Biochemist: The target is an SCP2 domain-containing protein from a Euryarchaeota archaeon, possibly just one domain of it. Its sequence is: MGSIADLLDELCPEIEAQLKPNLHGIFGGVIRGYLPQAWAFKTETETVTLDVNTEGSVSLRSGGSPNPDVLVKGSFDALSAALSIRNPTNVPAGSIKATPLTSKGNMAFQFLRNRFGL

The starting design is a 66-residue minibinder: SEEEEEELTEEEEEAIRAAAKEPLSSIAKLEKLEAELEAAGKKLSERKKKRLFRRFVRAVAREQQQ

What is the site like?

Structural biologist: It is mostly helical. The target offers hydrophobic side chains, including Phe27, Val30, Ile31, Tyr34, Met107 and Phe111, along with polar Gln18, Asn22, Asn114 and Arg115, and a loop at Gly25 and Ile26. The binder meets it with its second and third helices. All structures and outcomes here are computed, and none is confirmed by experiment.

Biochemist: Would changing the binder's Glu34 to Asp and Lys49 to Ala give me a better binder?

Structural biologist: No, a far worse one is predicted. Glu34 hydrogen-bonds to the backbone of target Ile26, and both original residues rest against target Ile26 and Phe27. The variant has no reliable placement, perhaps because the shorter side chains cannot cover that patch.

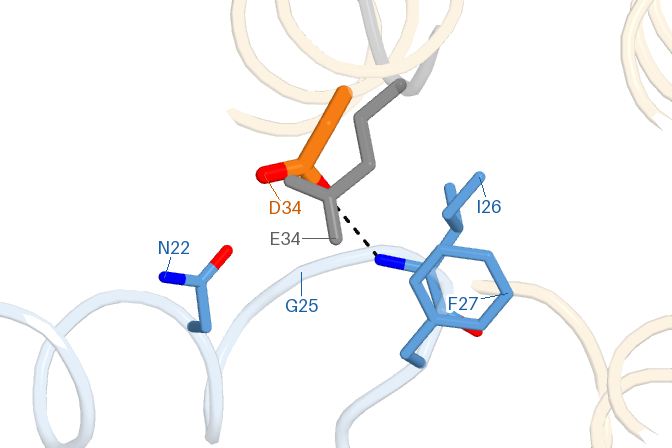
Glu34 to Asp, with the old side chain gray, the new one orange, and target Asn22, Gly25, Ile26 and Phe27 blue. These views use one predicted model apiece and draw its polar contacts as dashes; only those that persist from model to model count as bonds in the text.

Biochemist: Is Phe53 to Ser with Val57 to Thr better, worse or the same?

Structural biologist: Far worse, by prediction. Binder Phe53 lies against target Phe27, Val30, Ile31 and Tyr34, and Val57 against target Met107, Gln110 and Phe111. No convincing complex emerges; hydroxyl groups probably suit this greasy surface poorly.

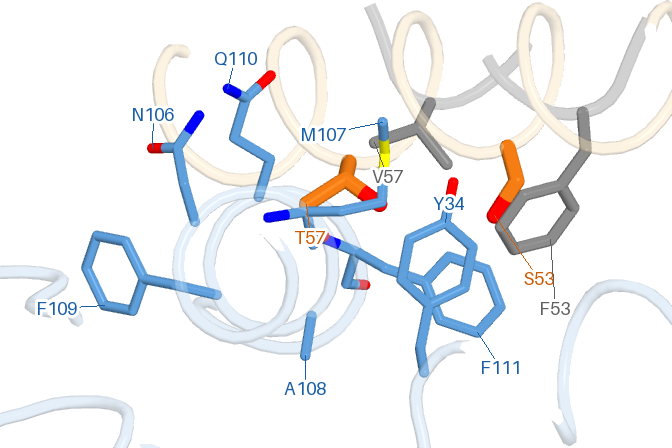
Phe53 to Ser and Val57 to Thr, overlaid on the earlier pose, near target Tyr34, Met107, Gln110 and Phe111.

Biochemist: Is Ser25 to Asp with Phe53 to Ile a gain or a loss?

Structural biologist: A large predicted loss, leaving the new contacts uncertain. Binder Ser25, in a loop, only grazes target Gln18 and Arg115. Isoleucine keeps position 53 hydrophobic but may not replace a broad, flat ring, though the added charge could also matter.

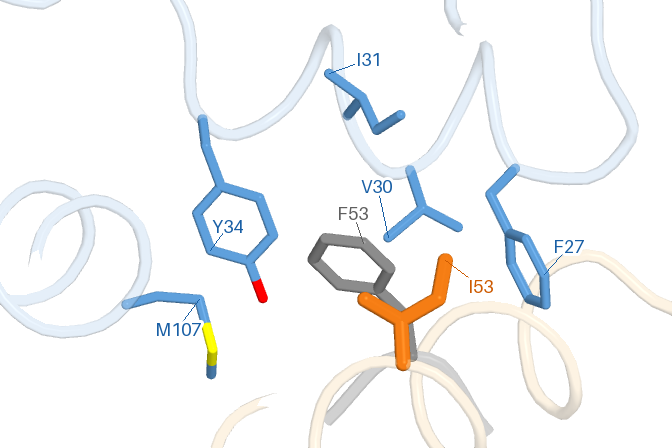
Phe53 to Ile, overlaid on the earlier pose, near target Phe27, Val30, Ile31 and Tyr34.

Biochemist: Should I worry about Ser26 to Pro with Leu44 to Phe?

Structural biologist: No, predicted binding is about the same. Proline gives up serine's hydrogen bond to the backbone of target Phe111 but touches Phe111 and Asn114, while binder Gln64 loses its hold on that asparagine. The new packing may offset those losses. Either side chain at loop position 44 merely brushes target Ile26. The starting design stays.

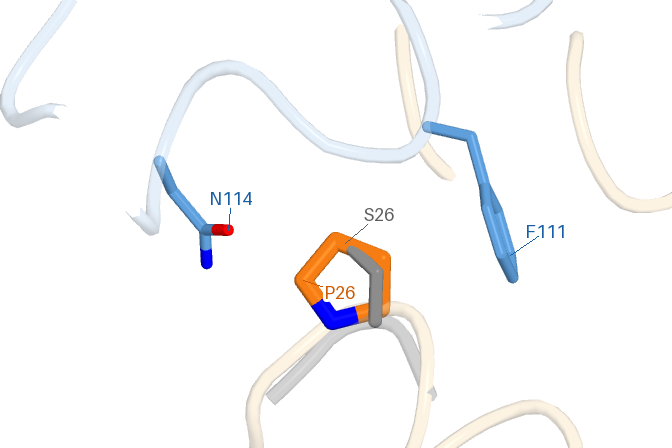
Ser26 to Pro beside target Phe111 and Asn114.

Biochemist: Would ordering Lys49 to Trp with Val57 to Ser get me a better binder?

Structural biologist: No, it is expected to be much worse, with no dependable bound arrangement. Both sit in the binder's third helix. Tryptophan may crowd target Ile26 and Phe27, while serine would offer target Met107 and Phe111 less nonpolar surface than valine.

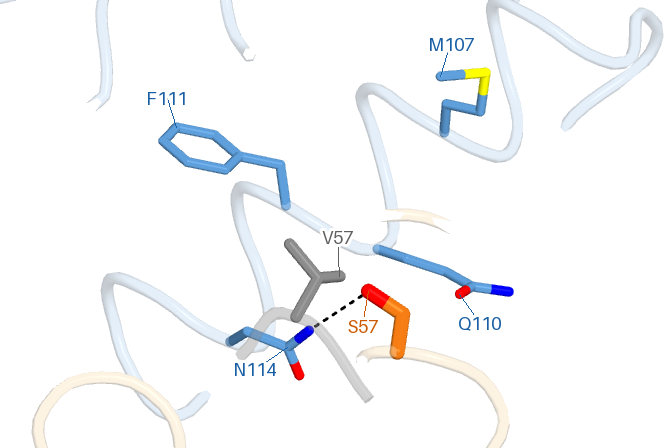
Val57 to Ser beside target Met107, Gln110, Phe111 and Asn114.

Biochemist: How does Leu37 to Ile with Val57 to Asn compare with the best design so far?

Structural biologist: It is computed to be far worse, and its position on the target is unresolved. Binder Leu37 leans on target Phe27, so altered branching could spoil that fit. Asparagine puts a polar amide where valine meets mostly hydrophobic neighbours. Either could be responsible.

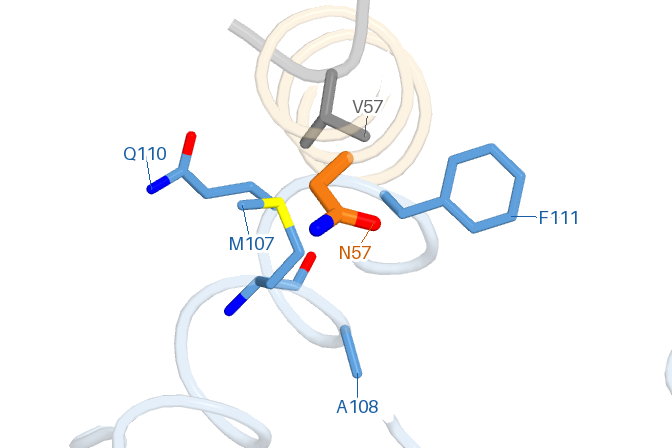
Val57 to Asn, overlaid on the earlier pose, near target Met107, Gln110 and Phe111.

Biochemist: Do you see Glu31 to Gln with Gln64 to Glu as a gain or a loss?

Structural biologist: A predicted gain, and both changes carry forward. Binder residue 31 loses its hydrogen bond to target Asn22 and now only skims Pro21 and Asn22 there. Residue 64 keeps its hydrogen bond to target Asn114, with less packing. Meanwhile binder Phe53 reaches target Met107 and Phe111. That may be the benefit, since the changed residues' own contacts do not explain it.

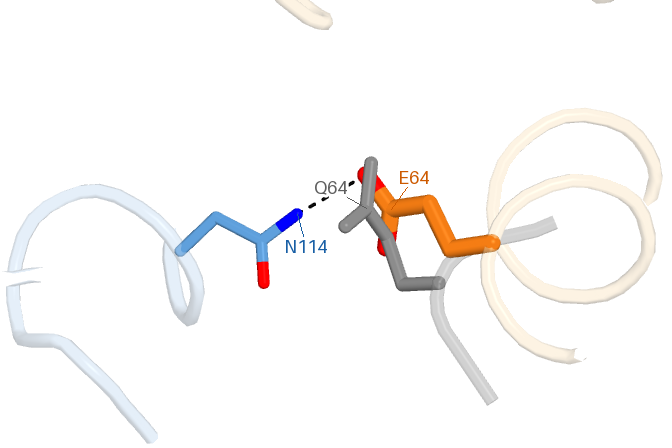
Gln64 to Glu beside target Asn114.

Biochemist: Should Ser25 to Tyr with Phe53 to Tyr concern me?

Structural biologist: Yes, binding is predicted to worsen greatly. Binder Tyr25 lies against target Asn114 and Arg115, where serine hardly reaches the arginine. Tyr53 retains target Phe27, Val30, Ile31 and Tyr34 but loses Met107 and Phe111. Its hydroxyl may be awkward to bury, though this round cannot separate the changes.

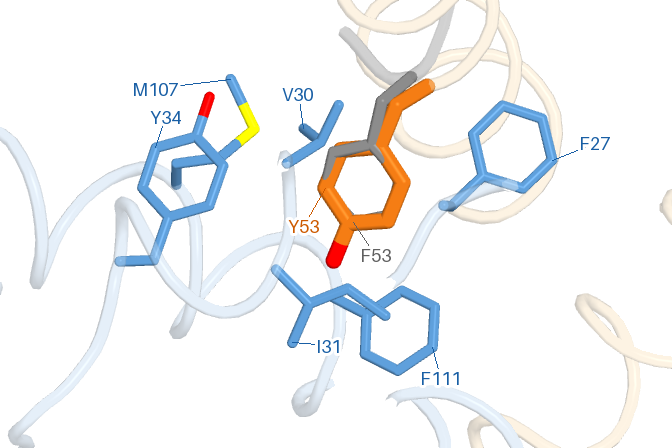
Phe53 to Tyr among target Phe27, Val30, Ile31, Tyr34, Met107 and Phe111.

Biochemist: Would Glu34 to Asp with Glu64 back to Gln improve the binder?

Structural biologist: No, it is predicted to be worse. Binder Asp34 still bonds to the backbone of target Ile26 but no longer touches Phe27. Gln64 keeps the bond to target Asn114 and adds packing, and binder Ser25 gains a hydrogen bond to target Gln18. However, binder Lys49 loses target Phe27, and Phe53 loses target Phe111. The lost aromatic contacts may outweigh the additions.

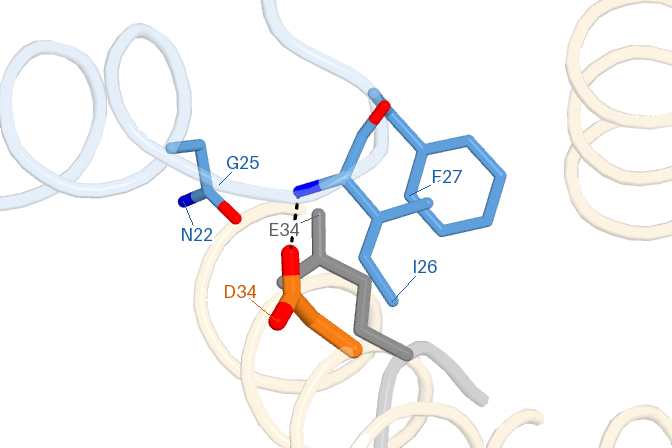
Glu34 to Asp beside target Asn22, Gly25, Ile26 and Phe27.

Biochemist: Is Lys50 to Met with Val57 to Phe better, worse or the same as the best design so far?

Structural biologist: Far worse in the prediction, with no trustworthy complex. Binder Lys50 touches target Val30, which methionine could plausibly do too. Phenylalanine may be too bulky for valine's place against target Met107, Gln110 and Phe111, so hydrophobicity alone seems insufficient.

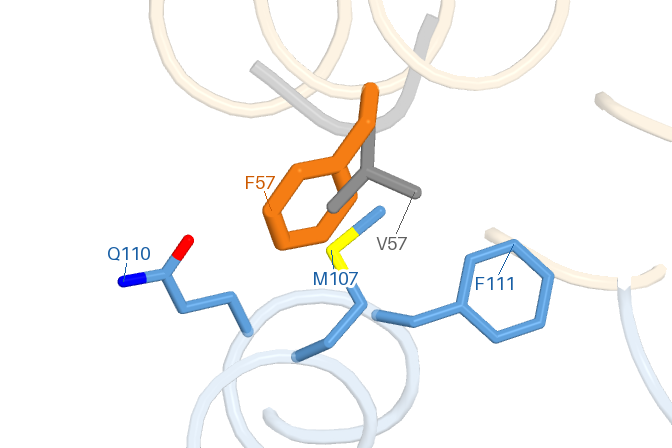
Val57 to Phe beside target Met107, Gln110 and Phe111.

Biochemist: Is Glu34 to His with Leu52 to Gln a gain or a loss?

Structural biologist: A large computed loss, and the binder cannot be placed reliably. Histidine may not reproduce glutamate's bond to the target loop, while glutamine brings a polar group to where binder Leu52 covers target Phe27.

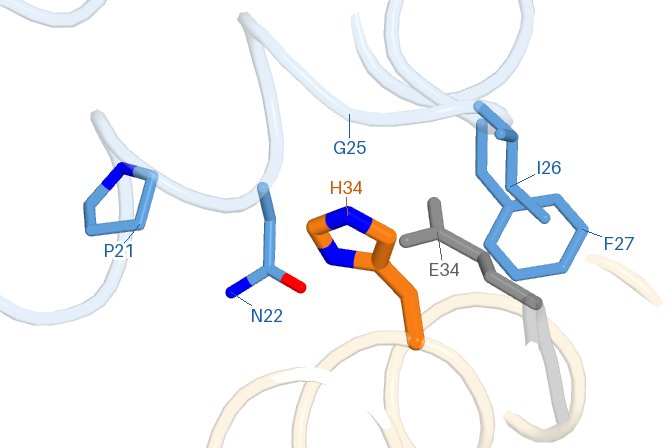
Glu34 to His near target Asn22, Gly25, Ile26 and Phe27.

Biochemist: Should I worry about Ile27 to Leu with Glu38 to Lys?

Structural biologist: No, predicted binding improves, and both are kept. In the second helix, Ile27 touches target Gln18 and Phe111; leucine also reaches Leu19 and Leu112, and its backbone hydrogen-bonds to target Asn22. Lys38 largely gives up glutamate's contact with target Ile26. Binder Ser25 gains hydrogen bonds to target Gln18 and Arg115, and Gln31 settles against target Asn22, while Glu34 loses target Phe27 and Phe53 loses target Met107. Leucine's shape may fit better, but its contribution is not isolated.

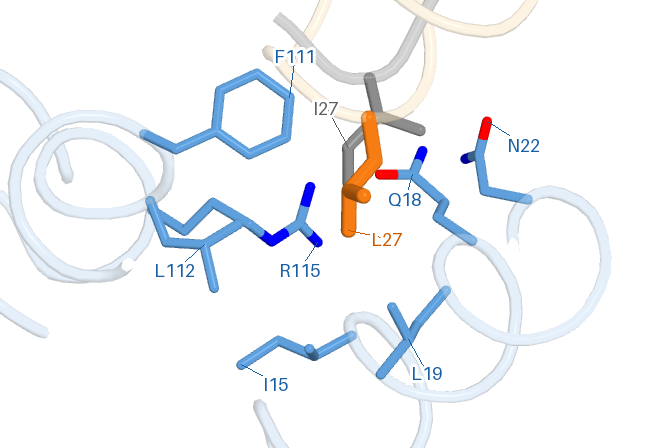
Ile27 to Leu among target Gln18, Leu19, Asn22, Phe111 and Leu112.

Biochemist: Would ordering Glu34 to Leu with Glu64 to Gln give me a better binder than I have now?

Structural biologist: No, a much worse one is predicted, without a clear binding position. Leucine's side chain cannot hydrogen-bond to the backbone of target Ile26. That seems the likelier cause, since binder Gln64 bonds to target Asn114 in earlier designs.

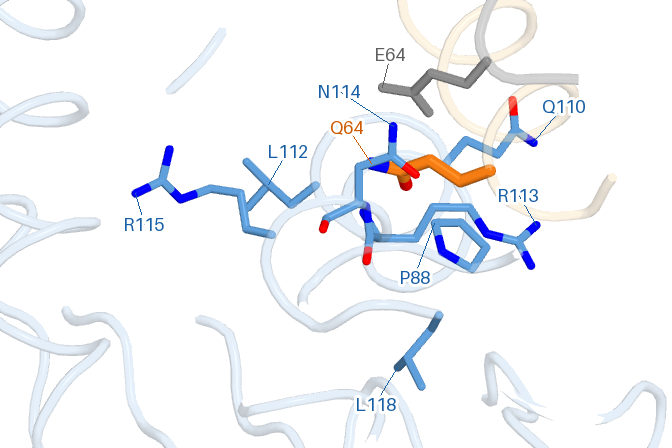
Glu64 to Gln, overlaid on the earlier pose, near target Gln110, Arg113, Asn114 and Arg115.

Biochemist: Does Glu34 to Asp with Arg54 to Lys come out better, worse or the same?

Structural biologist: Far worse as modelled, and no credible interface forms. Both charges are preserved, but shorter side chains may compromise Glu34's reach to the target loop and Arg54's contact with target Met107.

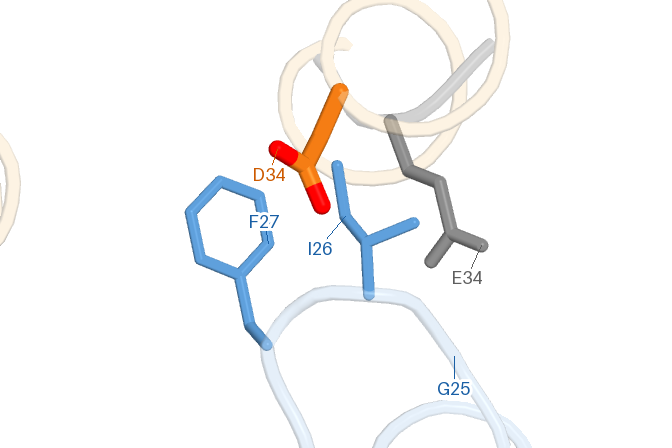
Glu34 to Asp, overlaid on the earlier pose, near target Gly25, Ile26 and Phe27.

Biochemist: Would you call Leu27 to Met with Glu34 to Gln a gain or a loss?

Structural biologist: A predicted loss. Methionine keeps leucine's contacts and adds target Ile15 and Arg115. Binder Gln34 hydrogen-bonds to target Asn22 and the backbone of Ile26 and Phe27, shifting its packing from Ile26 to Phe27. Yet binder Ser25 loses its bond to target Arg115, Gln31 loses target Asn22, and Leu37 loses target Ile26. The local additions may come at their neighbours' expense.

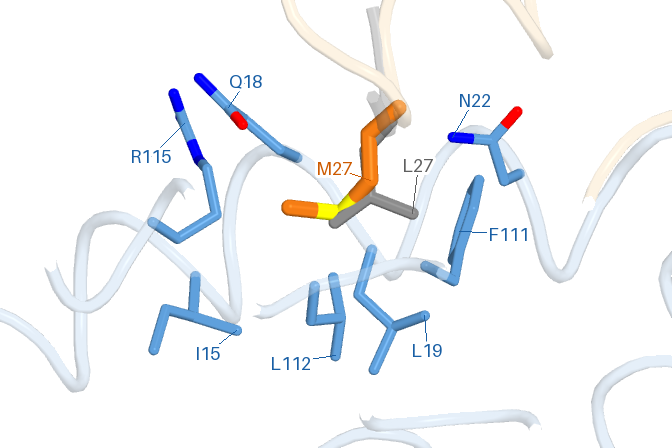
Leu27 to Met among target Ile15, Gln18, Leu19, Phe111, Leu112 and Arg115.

Biochemist: Is Leu27 to Tyr with Lys49 to Arg anything to worry about?

Structural biologist: Yes, predicted binding falls sharply. Tyrosine adds contact with target Arg115 but loses the backbone bond to target Asn22. Arginine keeps lysine's packing and adds a bond to the backbone of target Ile26. Binder Ser25, Gln31 and Phe53 lose their links to target Arg115, Asn22 and Phe111, respectively. The larger side chains may nudge the helices out of place.

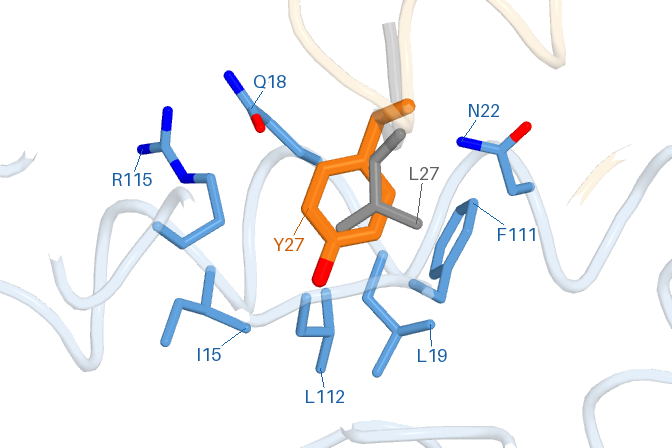
Leu27 to Tyr among target Gln18, Leu19, Asn22, Phe111, Leu112 and Arg115.

Biochemist: Which design is best overall?

Structural biologist: The one carrying Ile27 to Leu, Glu31 to Gln, Glu38 to Lys and Gln64 to Glu. It is predicted to bind far better than the start, with a confidently modelled interface. Its sequence is: SEEEEEELTEEEEEAIRAAAKEPLSSLAKLQKLEAELKAAGKKLSERKKKRLFRRFVRAVAREEQQ

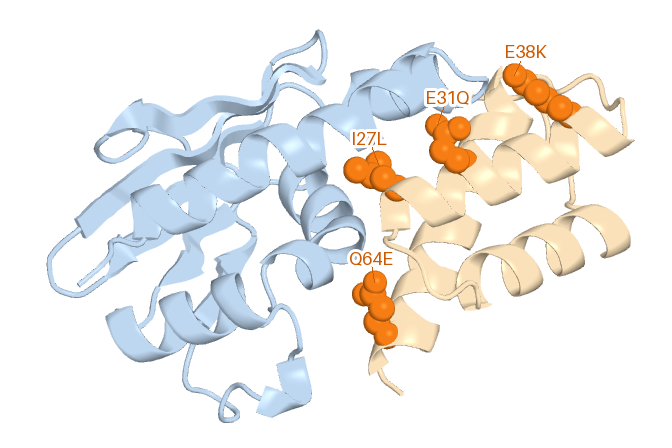
The final complex, with the target pale blue, the binder pale orange and side chains that differ from the start as orange spheres.

Biochemist: So what does this target want from a binder?

Structural biologist: The predictions favor close hydrophobic cover of target Phe27 and Phe111, supplied by binder Leu30, Leu33, Leu37, Leu52, Phe53, Phe56 and Val57. They favor phenylalanine at binder position 53, compact, nonpolar valine at 57, and leucine at 27, reaching target Leu19 and Leu112.

Around that core, they favor binder Glu34 bonding to the backbone of target Ile26, Ser25 to target Gln18 and Arg115, and Glu64 to target Asn114. Gln31 and Lys38 belong to the improved binders, though their own roles are unclear, and changes at 26 and 44 are tolerated together.

They disfavor polar or bulky residues at binder position 57; serine, isoleucine or tyrosine at 53; methionine or tyrosine at 27; and every replacement tried for Glu34 or Lys49, even conservative ones. Because the changes come in pairs, each preference is an inference, best supported at 34, 53 and 57, where varied substitutions with different partners point the same way.